Engineer: This site mixes exposed aromatic and other nonpolar side chains with polar groups and open backbone, so a binder has to cover greasy surface while satisfying hydrogen bonds. The target is the tail collar domain from Rivihabitans pingtungensis, and the binder is an 84-residue minibinder.

Target sequence: MEAFIGTIMPWAGNYVPQGWLACDGATYSFMQQSQFQALYAVIGNTYGGSSAAQTFAVPDLRGRVPMGAGNALRPGTVTTLSVGAGTTQLPALAVNYIICYNGLFPMRDD

Starting binder: QLKELPEEELDRFQRLFFQEVYLYEQKHGFRFQFEPIESLSPGESANDVLLRNMERFRREAERIGDVPQEFLNIFEEYKRLRRQ

Folding the sequences together gives this model.
């Protein structure tokens, strides 16, 4: 099964699969690295980069919990969550996150 | 004399253009080559590069005999905004 370009998923493998990028906040030139042009078309500069510099960035999910976006938190917003008081800590397990750059193009309905 | 579209509008048109190019390439088995920013002439901007690449794409699509209407709509709107 092929993924839609722009799909983000947790990944436990030792290598980032072909057609995917690590969600590590890296910036790419969509003019010099043409394989990423479709991903740029899908996500734009939501997570960084500059259209004037012909660049975009993938999300940086290292050390972060992805959460649902909406009216209060727009896509690309970096925020912190308050939990309890004092030294409260939550158990967590780090996994890598990856984003698809080569797959099905997500068409928009008219 | 052409207006420089601000970042958000430039981003919108670049994304629309690359979507149309990607779909066209899939349909025709064709890879369109874009000029990178470092090939800009003095005084050119990313807006100028986008306009030039849209013109190149149109000419290639005309040569192939299939110019997508959605691309033309995007191209004409972009040109209209650049002239304001």
């Amino acid at each position: 099964m092929e993924a839609f370009i722009g799909t983000i998923m947790p990944w436990a493998g030792n290598y980032v699969p072909q057609g995917w990028l690590a969600c590590d906040g890296a910036t790419y030139s969509f003019m010099q690295q043409s394989q990423f042009q479709a991903l740029y078309a899908v996500i734009g500069n939501t997570y960084g980069g500059s259209s004037a510099a012909q660049t975009f960035a993938v999300p940086d999910l290292r050390g972060r919990v992805p959460m649902g976006a909406g009216n209060a938190l727009r896509p690309g917003t970096v925020t912190t969550l308050s939990v309890g008081a004092g030294t409260t800590q939550l158990p967590a397990l780090a996994v890598n996150y990856i984003i698809c750059y080569n797959g099905l193009f997500p068409m928009r309905d008219d | 004399q052409l207006k420089e579209l601000p970042e958000e509008e430039l981003d919108r048109f670049q994304r629309l253009f690359f979507q149309e190019v990607y779909l066209y390439e899939q349909k025709h088995g064709f890879r369109f080559q874009f000029e990178p920013i470092e090939s800009l002439s003095p005084g050119e901007s990313a807006n100028d590069v986008l306009l030039r690449n849209m013109e190149r794409f149109r000419r290639e699509a005309e040569r192939i005999g299939d110019v997508p209407q959605e691309f033309l709509n995007i191209f004409e709107e972009y040109k209209r905004l650049r002239r304001q």

Analyst: The structures and the effects on binding all come from a model's assessment of the interface, and none is measured. Each round makes replacements in the reference, meaning the best design so far, and is judged against it.

Engineer: The first round makes Q1→H and I37→V, both in binder loops. What happens?

Analyst: The pair is predicted to improve binding greatly, and becomes the reference. Position 1 has no lasting target contact either way. Like isoleucine, V37 rests against target Q54 and hydrogen-bonds to it through its own backbone, but it also reaches target A53. Binder E35 gains a backbone hydrogen bond to Q54 too. The smaller side chain may seat the loop better, though neither replacement is tested alone.

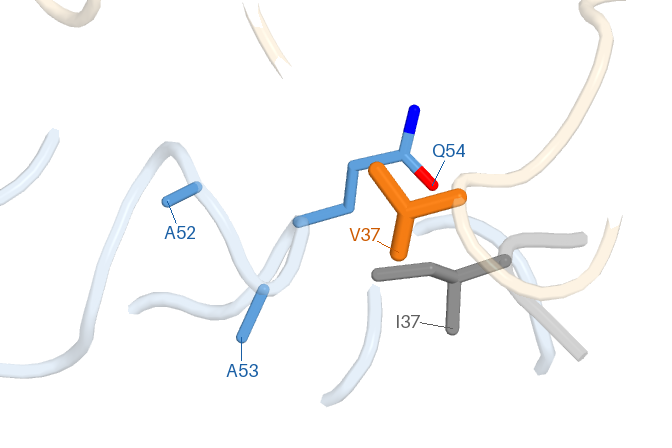
Binder I37→V, with the old side chain in gray, the new one in orange, and target A52, A53 and Q54 in blue. Dashes in these pictures mark polar contacts in a single prediction; some don't hold up in repeat predictions, and the text doesn't count them.

Engineer: What about Q14→E in the first helix, with E35→P and V37→S in the loop?

Analyst: That design is expected to be a weaker binder. E14 still hydrogen-bonds to target Y40 and S51, but positions 35 and 37 both lose their backbone bonds to target Q54. A loosened loop is a plausible cause, though the new charge could also matter.

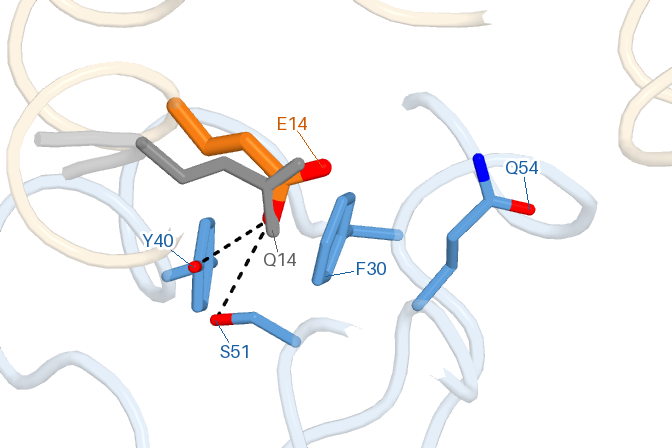
Binder Q14→E beside target F30, Y40, S51 and Q54.

Engineer: And L10→F and F18→I in the first helix, plus P36→F in the loop?

Analyst: It is far less likely to bind, by the model. F10 loses leucine's contact with target A52, and nearby binder E7 loses its hold on target S51. I18 keeps the same partners, while F36 adds target Q32. Bulk at position 10 may displace the helix, but the blame cannot be assigned.

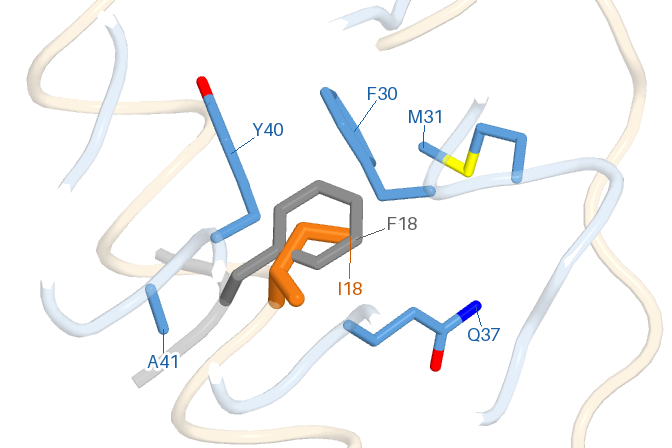
Binder F18→I among target F30, M31, Q37 and Y40.

Engineer: How do Q14→W, E38→D in the loop and E70→H in the third helix fare?

Analyst: They are expected to reduce affinity sharply. Tryptophan lies across target F30, M31 and Y40, but gives up glutamine's hydrogen bonds to Y40 and the S51 backbone. Neither D38 nor H70 holds a target contact. The added nonpolar surface apparently fails to make up for what this combination loses.

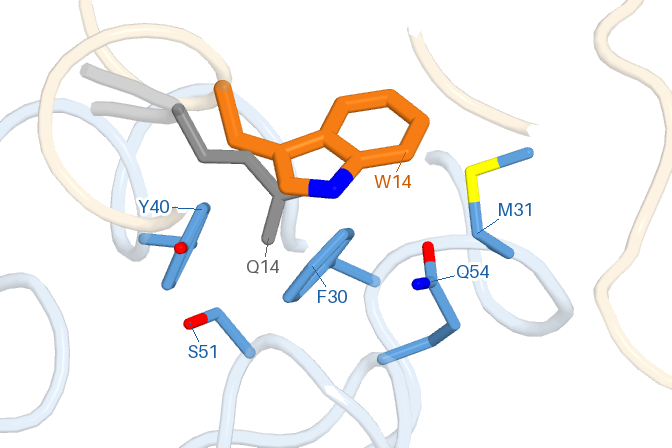
Binder Q14→W with target F30, M31, Y40 and S51.

Engineer: What of V37→Y with V49→W, in the second helix?

Analyst: They are predicted to impair binding severely. Y37 hydrogen-bonds to the backbone of target A52, but the loop's backbone bonds to target Q54 disappear. W49 reaches target M31, which binder P36 no longer touches. These large rings may be crowding the loop out of place.

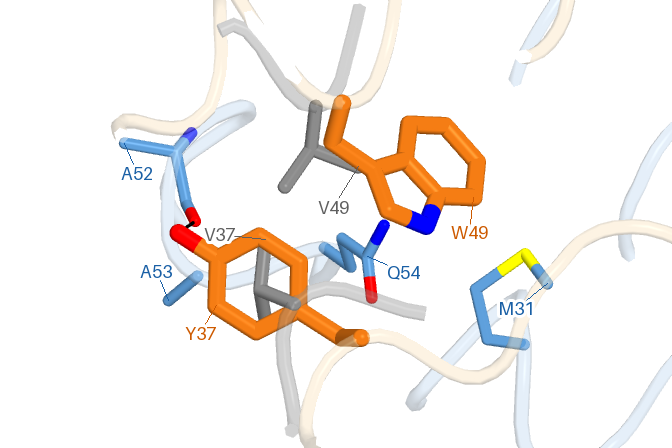
Binder V37→Y and V49→W near target M31, A52, A53 and Q54.

Engineer: What does Q14→A do alone?

Analyst: It is expected to give a much weaker binder. Alanine still touches target Y40, but its methyl group cannot hydrogen-bond to that residue or to the target's S51 backbone. In this reference, glutamine's polar links seem to matter.

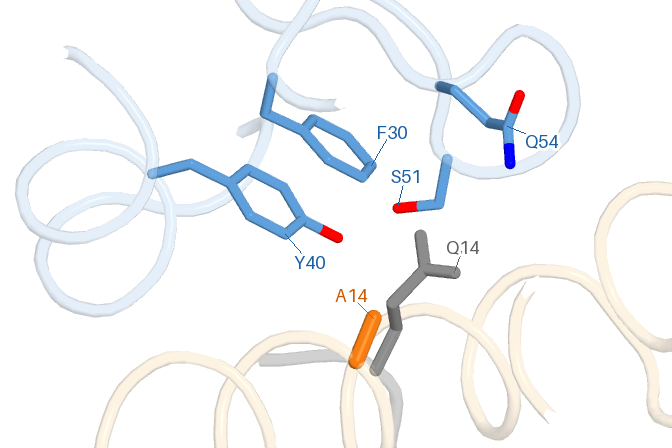
Binder Q14→A facing target F30, Y40 and S51.

Engineer: And E7→S, early in the first helix?

Analyst: The model makes this one less likely to bind. Glutamate lies along target S50 and S51 and hydrogen-bonds to the backbone of S51 and A52, whereas serine only grazes S51. A carboxylate suits exposed backbone NH groups, and serine is probably too short to stand in for it.

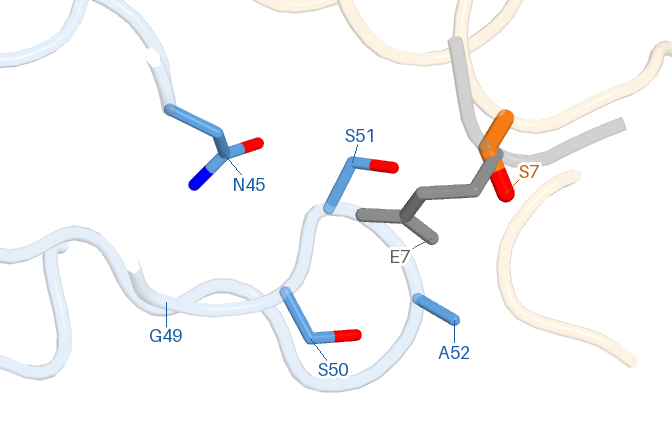
Binder E7→S beside target S50, S51 and A52.

Engineer: How about P36→D with A46→R, in the second helix?

Analyst: The pair is expected to reduce affinity. D36 keeps proline's contact with target M31. Where alanine simply touched target A52, arginine also bonds to its backbone and reaches target Q54. However, binder E7, L10 and D11 each lose some contact, so the larger residue may gain at the first helix's expense.

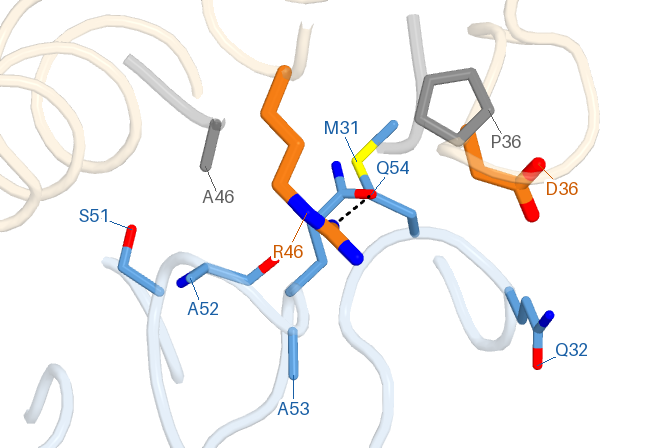
Binder A46→R and P36→D with target M31, Q32, A52 and Q54.

Engineer: And A46→H by itself?

Analyst: It is predicted to impair binding. Histidine hydrogen-bonds to target Q54 and the A52 backbone, yet binder L10 comes away from target S51 and A52. As with arginine, new hydrogen bonds accompany losses on the first helix, suggesting that a small residue fits best here.

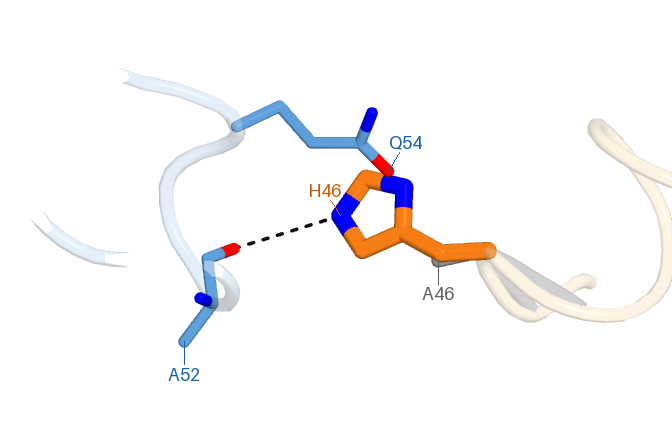
Binder A46→H near target A52 and Q54, with the old binder laid onto the new pose.

Engineer: What comes of E7→A, Q14→N and E38→R together?

Analyst: A much weaker binder is expected. A7 loses the hydrogen bonds to the target's S51 and A52 backbone. N14, a carbon shorter than glutamine, touches target F30 and Y40 without hydrogen bonding. R38 gains contact with target M31 and Q32, apparently too little to compensate.

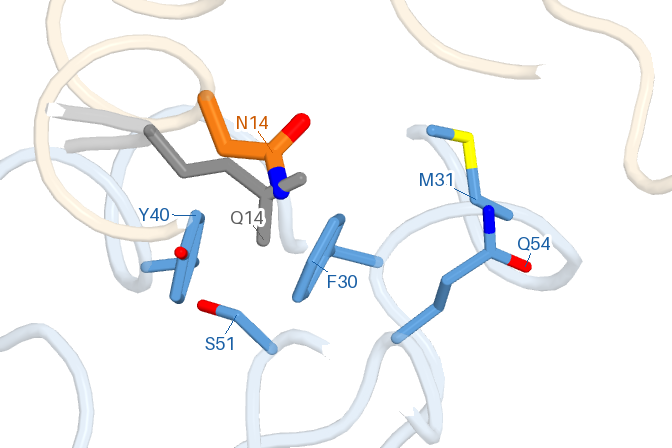
Binder Q14→N among target F30, M31, Y40 and S51.

Engineer: What does the single replacement Q14→M do?

Analyst: It is predicted to impair binding greatly. Methionine fits against target F30, Y40 and S51, but glutamine's hydrogen bonds go, and binder L10 and D11 lose some packing. Similar length is seemingly not enough in these surroundings.

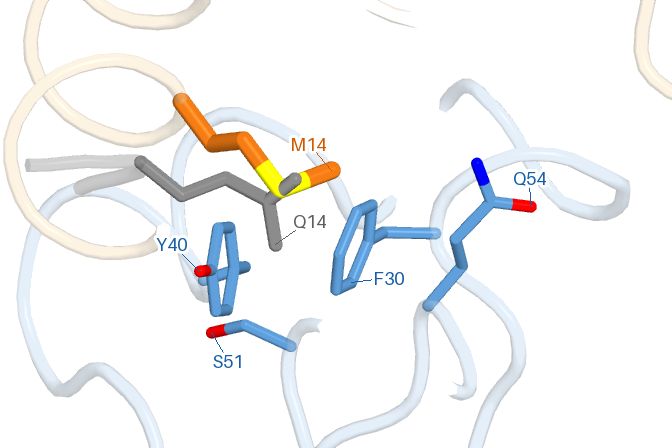
Binder Q14→M beside target F30, Y40 and S51.

Engineer: And its neighbor, R15→F?

Analyst: That design is far less likely to bind, by the model. Arginine lies over target Y40 and G44 and hydrogen-bonds to the backbone of A41 and V42, bonds that a phenyl ring cannot donate. Their loss is a reasonable guess at the cause, but the model cannot place this variant reliably, so its contacts are unknown.

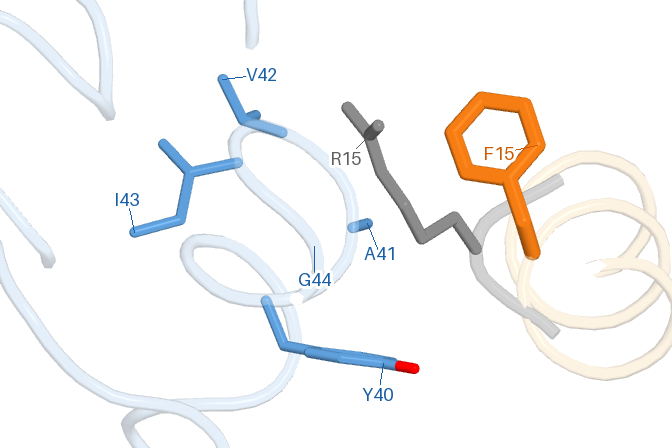
Binder R15→F with target Y40, A41, V42 and G44.

Engineer: What about P36→S in the loop?

Analyst: It is expected to enhance affinity, and joins the first round's replacements in a new reference. Serine touches target M31 as proline did, while binder E38 gains a hydrogen bond to target Q32. Removing proline's ring may let the loop adjust, though the contact at position 36 does not itself explain the gain.

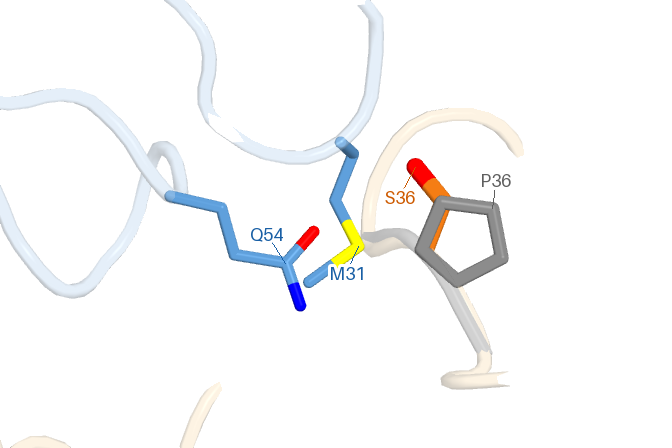
Binder P36→S near target M31 and Q54.

Engineer: On that reference, how do Q14→M and V49→L fare?

Analyst: They are expected to reduce affinity steeply. Methionine again trades hydrogen bonds for nonpolar contact, and binder E7 loses its bond to the target's A52 backbone. Position 49 only brushes target Q54 with either side chain. The result resembles that of Q14→M alone.

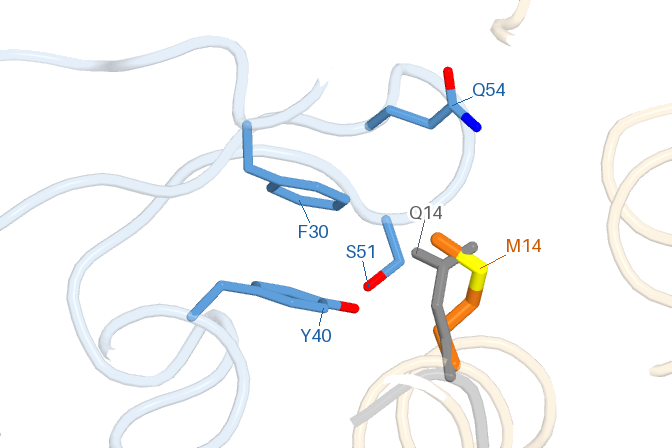
Binder Q14→M with target F30, Y40, S51 and Q54.

Engineer: And F34→Q, in the loop?

Analyst: By the model, it is much less likely to bind. Phenylalanine rests on target M31 and Q37, while glutamine scarcely reaches M31, and binder E35 loses its backbone bond to target Q54. The ring probably both covers the methionine and steadies the loop.

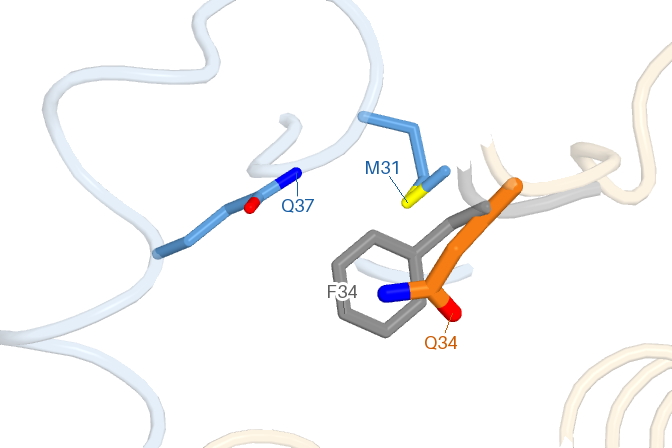
Binder F34→Q beside target M31 and Q37.

Engineer: What happens with D11→E and Q14→M in the first helix, plus F30→V in the binder's loop?

Analyst: Together they are predicted to improve binding, and all three enter the reference. Aspartate hydrogen-bonded to target Y40, S51 and the N45 backbone. Glutamate keeps only the N45 bond and lies against target G44 and N45. M14 covers target F30, Y40 and S51, and binder E7 gains a hydrogen bond to target S50. Binder position 30 has no lasting target contact before or after.

Methionine has the same partners as in its unfavorable rounds, so the difference seems to lie in its company. Perhaps shifting the carboxylate at position 11 away from target Y40 and S51 lets that patch accept a nonpolar neighbor. An indirect effect of F30→V is also possible, since no variant separates them.

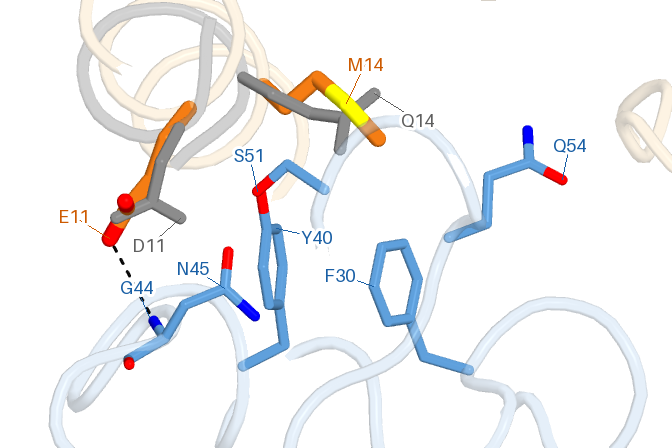
Binder D11→E and Q14→M among target F30, Y40, G44, N45 and S51.

Engineer: How about L10→M, with R31→M in the loop?

Analyst: Predicted binding is about the same, so the reference stays. M10 touches target S51 and A52 as leucine did. Binder position 31 loses its hydrogen bond to target S34, which suggests that bond matters little, unless the two replacements offset each other.

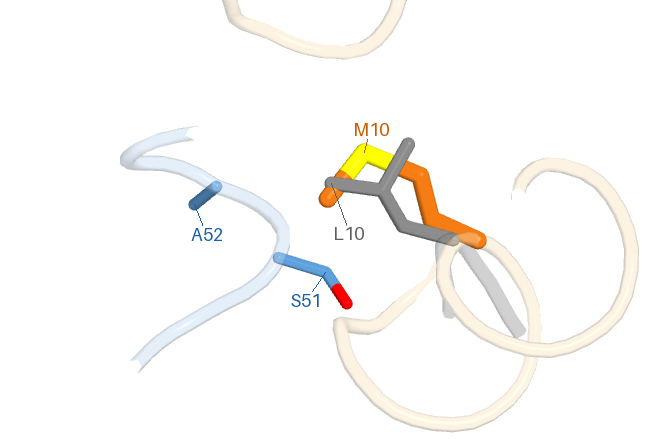
Binder L10→M beside target S51 and A52.

Engineer: And Y22→W, further along the first helix?

Analyst: It is expected to leave affinity essentially unchanged, and is not kept. Either ring lies against target I5, A38 and F105. Tyrosine's hydrogen bond to the target's G103 backbone is lost, so covering this nonpolar patch may be the main job here.

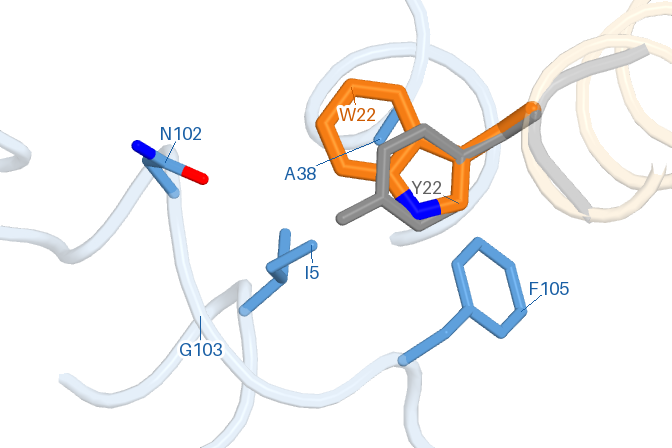
Binder Y22→W with target I5, A38, G103 and F105.

Engineer: Which design is best overall?

Analyst: The one carrying Q1→H, D11→E, Q14→M, F30→V, P36→S and I37→V. It is expected to be a far stronger binder than the start, and its interface is predicted with confidence.

Final binder: HLKELPEEELERFMRLFFQEVYLYEQKHGVRFQFESVESLSPGESANDVLLRNMERFRREAERIGDVPQEFLNIFEEYKRLRRQ

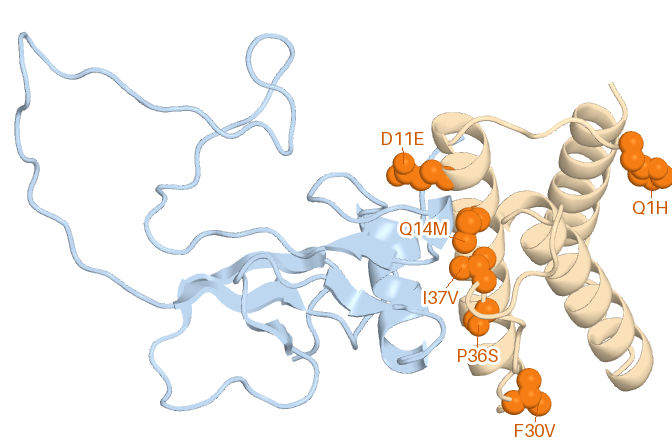
The whole final complex, with the target pale blue, the binder pale orange, and side chains that differ from the start as orange spheres.

Engineer: So what does this target want from a binder?

Analyst: The predictions favor a helix that pairs nonpolar cover with long polar side chains reaching the target's backbone. Binder E7 bonds to target S51 and A52, binder E11 to target N45, and binder R15 to target A41 and V42. Binder F18 covers the patch around target F30 and Y40, position 22 takes tyrosine or tryptophan, and position 10 appears to accept leucine or methionine. Position 14 depends on context: glutamine is preferred beside D11, and methionine is favored only in the company of E11 and V30.

In the binder's loop, the predictions favor phenylalanine at 34, serine at 36 and a compact valine at 37, with the backbone bonded to target Q54. They disfavor shortening E7, putting phenylalanine in place of R15, making position 34 polar, and adding bulk at 46 or at 37 and 49 together, even where that bulk brings new hydrogen bonds.